Designing a minibinder against an Algimonas acyl-CoA thioesterase

The site on this Algimonas acyl-CoA thioesterase mixes greasy side chains with charged ones across helices, strands and loops. That poses a chemical difficulty: a binder has to cover nonpolar surface without stranding polar groups that lose their water in the process. All structures and binding effects here are computed from models of the interface, and none is measured.

The target sequence, possibly one domain of the enzyme: MKFLSRRLVMPADLNSRGTLFGGRLLAWIDEEASVYAAVESGAELVATKYISEMDFQAPAMLGDVVEIGMEITNTTRVSITLRCSVRELRSKRDIVRIDRMVFVAIDDNGRPTRLPCGPGLSQSDSP

The starting minibinder, 63 residues long: DDEEEVEIRVFGFTISVIRKKDGRYTFKMERDFDDDDDDDDDFYENYKKALAIFQEMIDILFQ

The two are predicted to dock like this:
């Protein structure tokens, strides 16, 4: 699991109860995951196909530094699967876990396409 | 009480929210397998719209 992103929770990010909007956090997660998937696969652009159950374990509060961690768990010819863990930087308190996020590579027309670094030389490519 | 589940289909995606008995929520979003396969397909624009609705549902339920 690599924690490559850190975001300070600011007043504009809070709901009326003084905690980070869950949708705001999802936007940060999806952006980081999309970038990570594109960089690691060599795709120029990816789109989200599936986000599994988001397990909200604790709120993030004003002044917390949110750490977003990503790990590739599977790759196919057209998709990249990640898992995500979000924690507070200093305390390591878990905030959100997502077991599966599935991204597909898309071409210049926005259509699904093959991954550039896909299994072109896979072990099961016998005729 | 039983777990509550709401499912919404928008822009070629299915968005689900499940409220567990302990008061926690699970949220998921999945692309429908259907595509129209037009050259000027709005797949990426539809994905962004669905994601925005997904984010809003999470925010509403946590308020």
């Amino acid at each position: 699991m690599k924690f490559l992103s850190r975001r300070l929770v600011m007043p504009a990010d809070l709901n009326s109860r003084g905690t980070l909007f869950g949708g705001r956090l999802l936007a940060w997660i999806d952006e980081e995951a999309s970038v990570y998937a594109a960089v690691e696969s060599g795709a120029e652009l990816v789109a989200t196909k599936y986000i599994s159950e988001m397990d909200f374990q604790a709120p993030a509060m004003l002044g917390d530094v949110v750490e977003i961690g990503m790990e590739i768990t599977n790759t196919t010819r057209v998709s990249i699967t990640l898992r995500c863990s979000v924690r507070e930087l200093r305390s390591k308190r878990d905030i959100v876990r997502i077991d599966r996020m599935v991204f597909v590579a898309i071409d210049d027309n926005g259509r699904p396409t093959r991954l550039p670094c896909g299994p072109g030389l896979s072990q099961s490519d016998s005729p | 009480d039983d777990e509550e589940e709401v499912e919404i289909r928008v822009f070629g995606f299915t968005i689900s929210v499940i409220r567990k008995k302990d008061g926690r929520y699970t949220f998921k979003m999945e692309r429908d397998f259907d595509d129209d396969d037009d050259d000027d397909d709005d797949f990426y624009e539809n994905y962004k719209k669905a994601l925005a609705i997904f984010q809003e549902m999470i925010d509403i339920l946590f308020q």

The starting design has no reliably modelled position on the target. Each candidate makes one substitution in the binder and is compared with the parent, the best design so far.

Problem. Is predicted binding worse or better with phenylalanine 27 to glutamate?

Solution. Worse. This position lies in the binder's third strand. Neither version docks convincingly, so contacts cannot explain the decline, though a charged group may be a poor replacement for a nonpolar ring here. The parent stays.

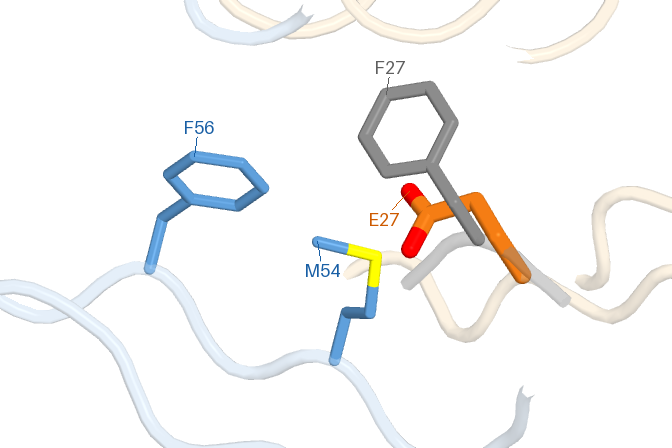
Phenylalanine 27 to glutamate near target Met54 and Phe56, with the old side chain gray, the new one orange and target residues blue. The close-ups each come from a single predicted structure, whose polar contacts are dashed; a bond that most other predictions lack is treated as absent in the text.

Problem. Do the predictions give a reason to prioritize leucine 51 to lysine?

Solution. No particular reason; predicted binding is about unchanged. Adding a positive charge at this point in the binder's helix leaves the placement as uncertain as before, and Leu51 stays.

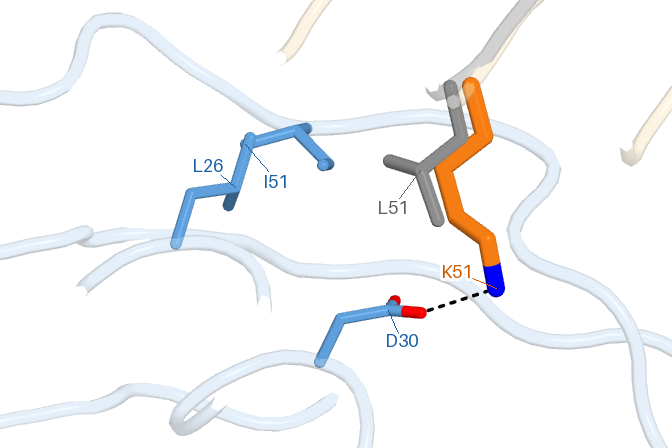
Leucine 51 to lysine, with target Leu26, Asp30 and Ile51.

Problem. Does phenylalanine 27 to serine make the modelled binder stickier?

Solution. No, it is predicted to be less sticky, and is dropped. Again there is no dependable interface to inspect. Since both a small neutral residue and an acidic one do worse, losing the ring may be the shared cause.

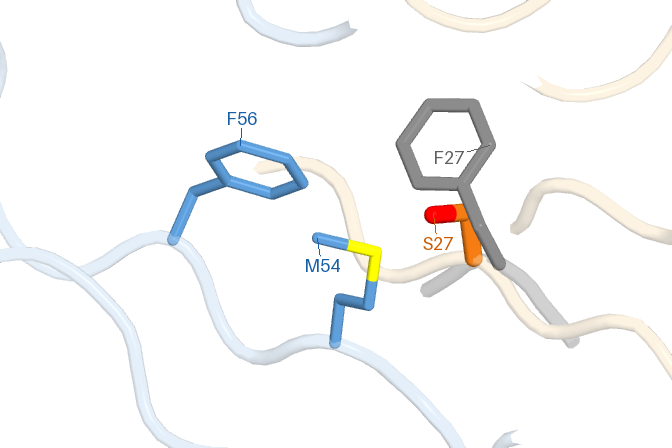
Phenylalanine 27 to serine, with target Met54 and Phe56.

Problem. If you tried aspartate 39 to glutamate, what predicted outcome would you anticipate?

Solution. Essentially no change. This binder loop residue keeps its charge and grows by a methylene group. The complex remains poorly defined, and the parent stands.

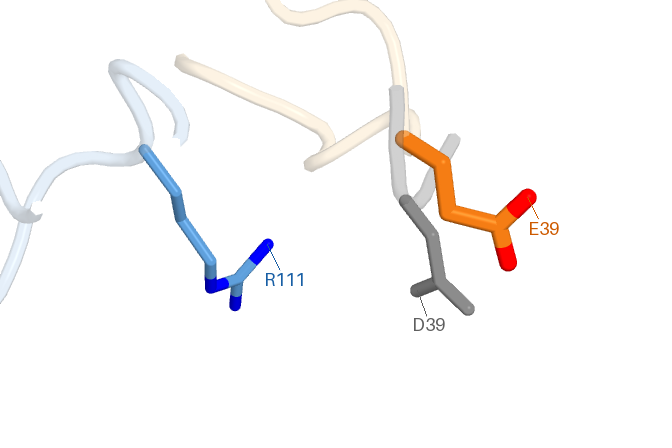
Aspartate 39 to glutamate, with target Arg111.

Problem. True or false: aspartate 37 to asparagine strengthens predicted binding.

Solution. False; predicted binding is essentially unchanged. Removing one charge from the binder's very acidic loop does not settle it onto the target, and the substitution is not kept.

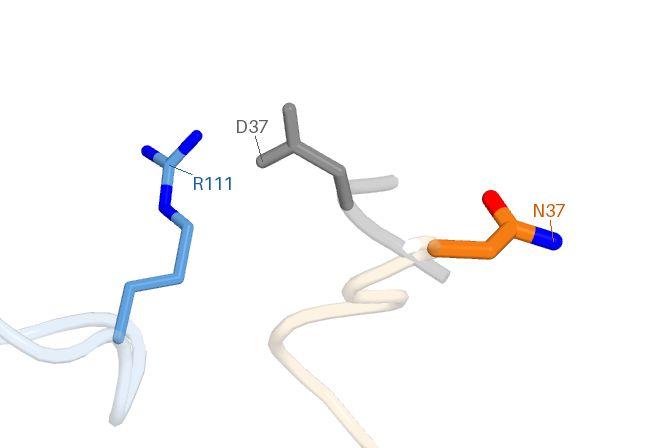
Aspartate 37 to asparagine, with target Arg111.

Problem. Is modelled binding worse or better with aspartate 59 to tyrosine?

Solution. Worse, so Asp59 stays. A bulky ring replaces a short acid near the end of the binder's helix, but with neither version reliably placed, the cause is unclear.

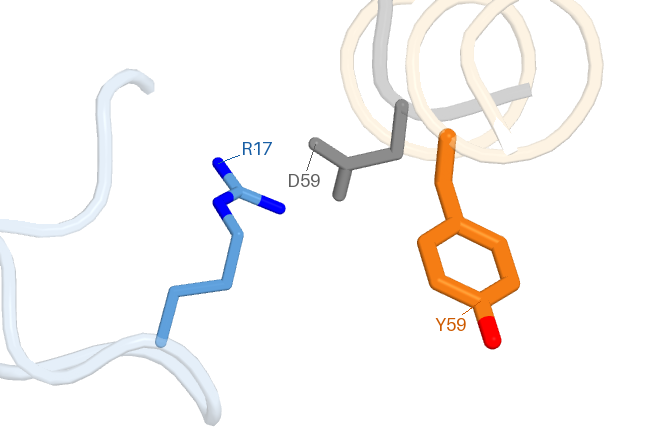
Aspartate 59 to tyrosine, with target Arg17 and the old binder laid onto the new pose.

Problem. Going by the predictions, should you prioritize glutamine 55 to threonine?

Solution. No particular reason; computed binding is much the same. A shorter, branched polar residue in the binder's helix yields no clear docking arrangement, and the parent is retained.

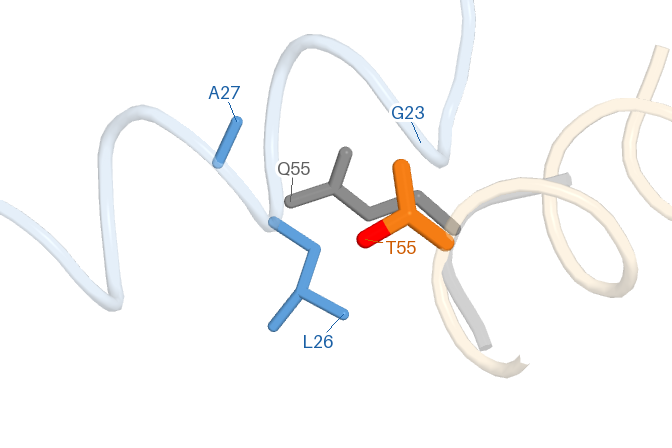
Glutamine 55 to threonine, with target Gly23, Leu26 and Ala27.

Problem. Does leucine 51 to methionine make the binder stickier in the model?

Solution. Yes, it is predicted to be far stickier. The binder now takes a well-defined position, with Met51 resting against Leu26 and Asp30 on a target helix. Methionine is nonpolar, unbranched and flexible, so it may fit where branched leucine cannot. Lysine is flexible too but did not help, which suggests that being uncharged also matters. This candidate becomes the parent.

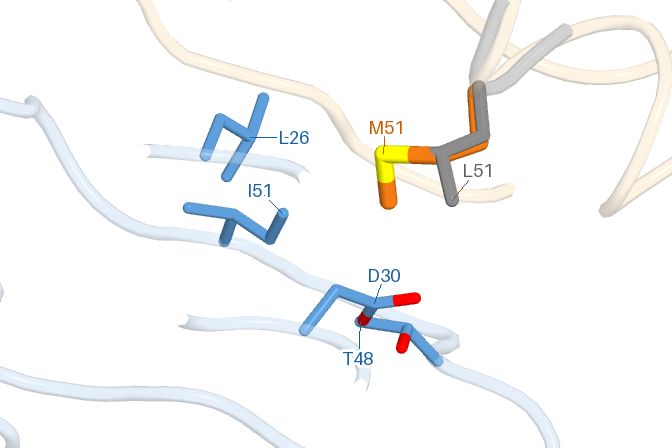
Leucine 51 to methionine, with target Leu26, Asp30, Thr48 and Ile51.

Problem. What would you expect the model to show for isoleucine 58 to alanine?

Solution. A large decline in predicted binding. From the binder's helix, Ile58 covers target Gly22, Gly23 and Phe56; with alanine, the binder no longer docks reliably. Glycines leave room for a partner's side chain, and a methyl group is probably too small to fill it. Ile58 stays.

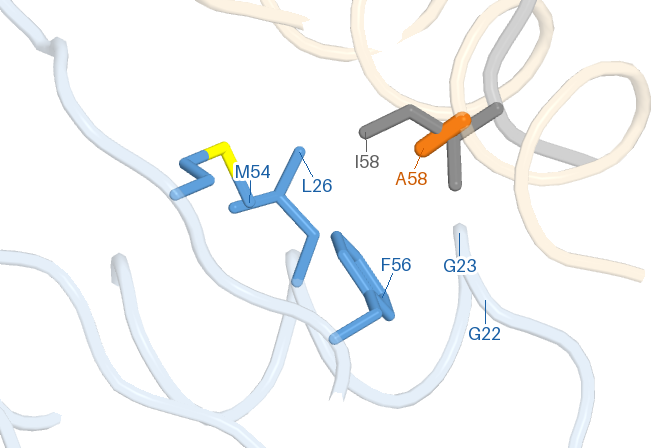
Isoleucine 58 to alanine, with target Gly22, Gly23 and Phe56.

Problem. True or false: tyrosine 47 to phenylalanine strengthens computed binding.

Solution. False; predicted binding gets much weaker. Tyr47, in the binder's helix, hydrogen-bonds to target Asp30 and lies against Ala47 and Thr48. Phenylalanine keeps only the Thr48 contact. Binder Tyr44 also loses its contact with target Leu45 and its backbone hydrogen bond to Gly110. The hydroxyl seems both to satisfy the acid and to hold the helix in place, so tyrosine is kept.

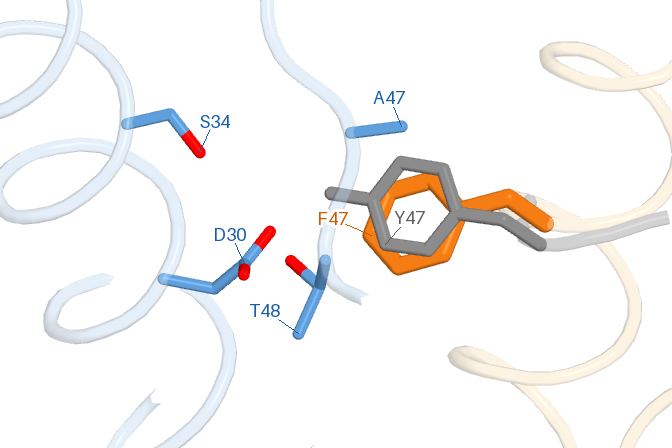
Tyrosine 47 to phenylalanine, with target Asp30, Ala47 and Thr48.

Problem. Is predicted binding worse or better with phenylalanine 62 to methionine?

Solution. Better. At the end of the binder's helix, both residues lean on target Phe56, so the contacts alone do not explain the gain. A flexible chain may settle against that ring more easily. Met62 joins Met51 in the new parent.

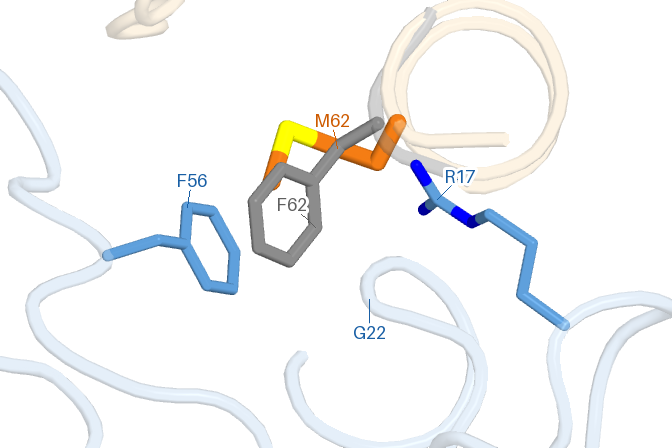
Phenylalanine 62 to methionine, with target Arg17, Gly22 and Phe56.

Problem. Do the predictions support prioritizing phenylalanine 27 to tyrosine?

Solution. Not particularly; modelled binding is about level. Either residue forms a backbone hydrogen bond with target Met54 and sets its ring against Phe56. Together with the earlier glutamate and serine results, this suggests that the ring matters and an added hydroxyl is merely tolerated. Phe27 stays.

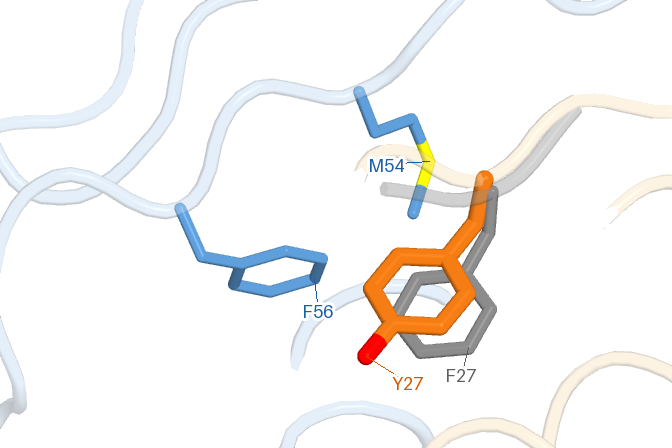
Phenylalanine 27 to tyrosine, with target Met54 and Phe56.

Problem. Does phenylalanine 43 to arginine make the modelled binder stickier?

Solution. No, it is predicted to be far less sticky. Phe43, in the binder's helix, nestles among target Ala47, Val104, Ile106 and Pro112. Arginine leaves this nonpolar patch to contact Gly110 and hydrogen-bond to its backbone. Binder Asp34 gains a salt bridge to target Lys49, but binder Asp41 loses its bridge to Arg111, and Tyr44 comes away from target Leu45 and Ala47. The new polar links apparently cannot repay the lost packing. The parent stands.

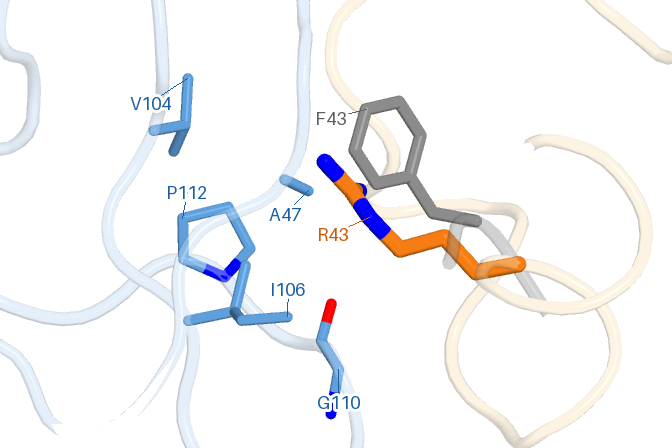
Phenylalanine 43 to arginine, with target Val104, Ile106, Gly110 and Pro112.

Problem. If you tried lysine 20 to serine, what computed outcome would you anticipate?

Solution. A steep decline in predicted binding. Lys20 reaches from the binder's second strand to form a salt bridge with target Glu53, whereas short, neutral serine makes no lasting contact. Binder Ile18 and Thr26 lose their packing and hydrogen bond, respectively, with Glu53, and Tyr44 loses its backbone bond to target Gly110. Lysine probably holds the glutamate where its neighbours can use it, and it is retained.

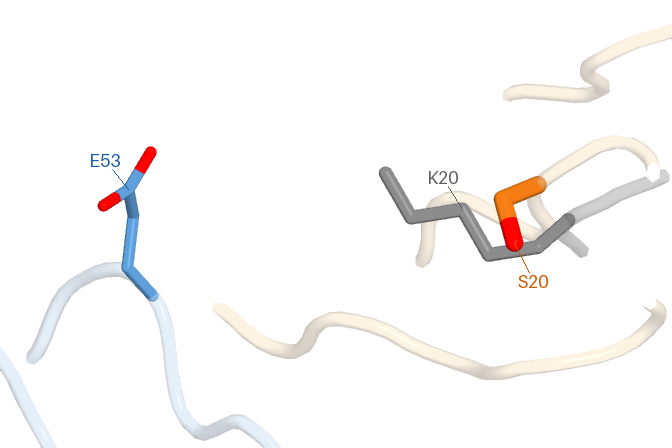
Lysine 20 to serine, with target Glu53.

Problem. True or false: tyrosine 44 to glutamate strengthens predicted binding.

Solution. False; predicted binding falls sharply. Tyr44, in the binder's helix, spreads over target Leu45, Ala47, Ile106 and Gly110, with a backbone hydrogen bond to the last. Glutamate holds none of these, likely because its charge prefers water. Binder Phe43 slips from Val104 and Pro112 toward Gly110, and the salt bridge from binder Asp41 to Arg111 breaks. A new hydrogen bond from binder Arg31 to the backbone of target Thr48 does not compensate. Tyr44 stays.

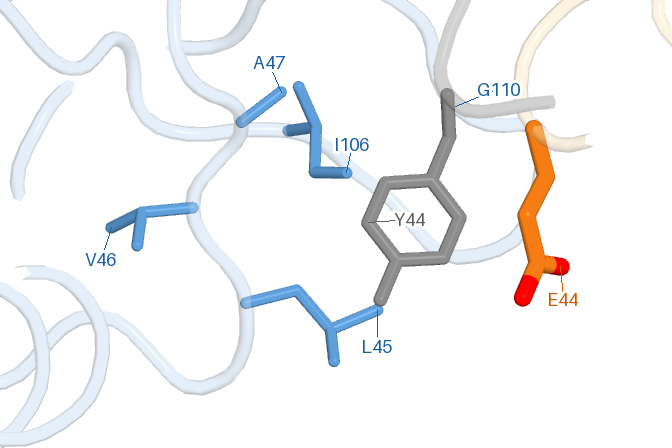
Tyrosine 44 to glutamate, with target Leu45, Ala47, Ile106 and Gly110.

Problem. Is computed binding worse or better with threonine 26 to serine?

Solution. Neither; it is about unchanged. On the binder's third strand, both residues hydrogen-bond to target Glu53 and lie against it, while a contact with Met54 gives way to one with Asp55. The shared hydroxyl appears to matter more than the methyl. The parent is kept.

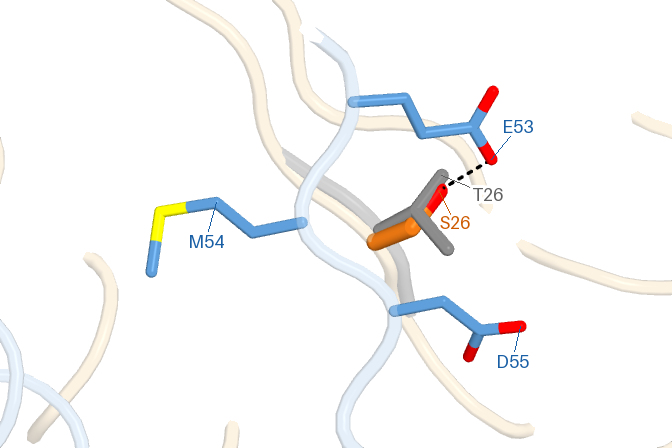
Threonine 26 to serine, with target Glu53, Met54 and Asp55.

Problem. On the predictions, should you prioritize methionine 29 to phenylalanine?

Solution. Yes; predicted binding rises. This residue in the binder's third strand keeps its backbone hydrogen bond to target Ile51 and now packs against that residue too, plausibly shielding the strand pairing from water. Elsewhere, binder Lys28 shifts from target Ser52 to Glu53 and binder Met51 gains Thr48, while binder Phe43 loses Ala47 and Gln63 loses a backbone hydrogen bond to Arg17. This candidate becomes the parent.

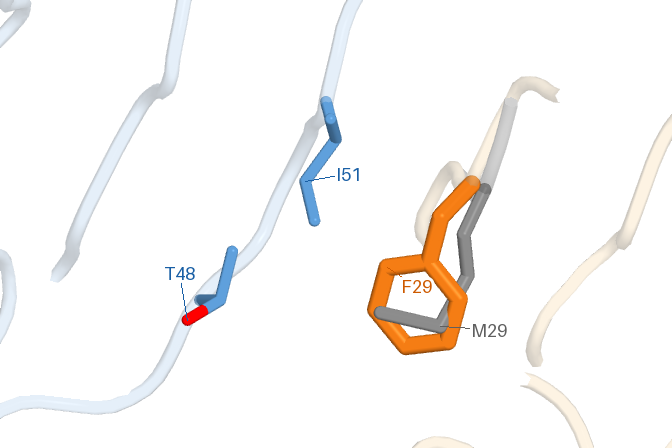
Methionine 29 to phenylalanine, with target Thr48 and Ile51.

Problem. With the current parent, does isoleucine 58 to alanine make the modelled binder stickier?

Solution. No, it is again predicted to be far less sticky. The binder stays docked this time, but Ala58 touches only target Gly22, giving up Gly23 and Phe56. Binder Met51 also loses target Leu26, and binder Thr26 loses Asp55. Even the improved interface seems to need bulk here, so Ile58 stays.

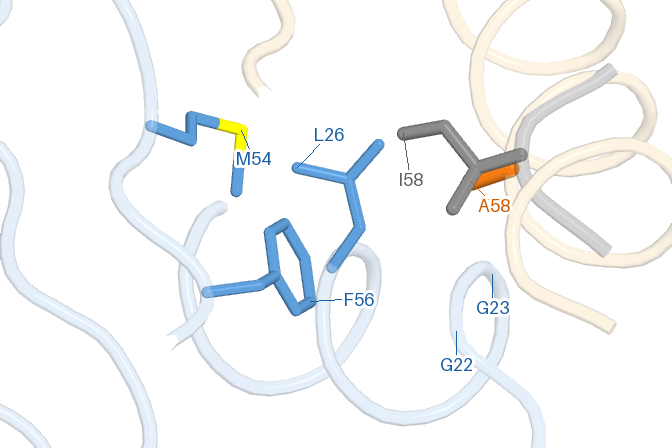
Isoleucine 58 to alanine, with target Gly22, Gly23 and Phe56.

The best design overall carries leucine 51 to methionine, phenylalanine 62 to methionine and methionine 29 to phenylalanine. It has a confidently modelled interface and is predicted to bind far better than the start.

Its sequence: DDEEEVEIRVFGFTISVIRKKDGRYTFKFERDFDDDDDDDDDFYENYKKAMAIFQEMIDILMQ

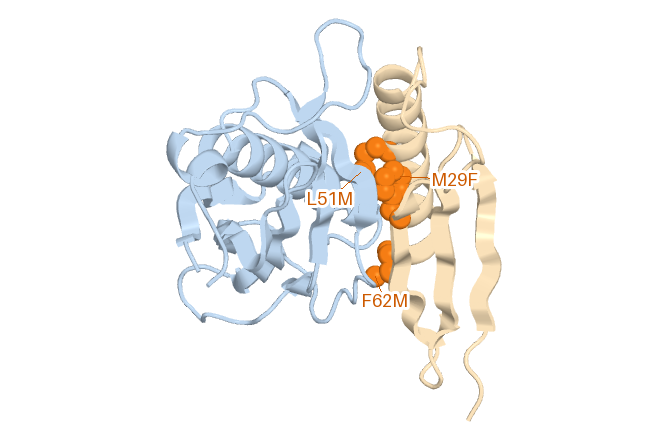
The final complex, with the target pale blue, the binder pale orange and side chains that differ from the start as orange spheres.

For this target, the predictions favor a strand and a helix working together. The binder's strand pairs through the backbones of Phe27, Phe29 and Arg31 with target Met54, Ile51 and Lys49, and does best with aromatic rings at 27 and 29. Beside it, target Glu53 is well served by a long positive side chain at binder position 20 and a hydroxyl at 26.

Along the binder's helix, the predictions favor aromatic residues at 43 and 44 over the nonpolar patch around target Ile106, and tyrosine at 47 to hydrogen-bond with target Asp30. They also favor methionine at 51 against target Leu26, isoleucine's bulk at 58 over Gly22 and Gly23, and methionine at 62 against Phe56. They argue against charges at binder positions 27, 43 and 44, against shrinking 20, 27 or 58, against removing the hydroxyl at 47 and, on less certain structural grounds, against tyrosine at 59.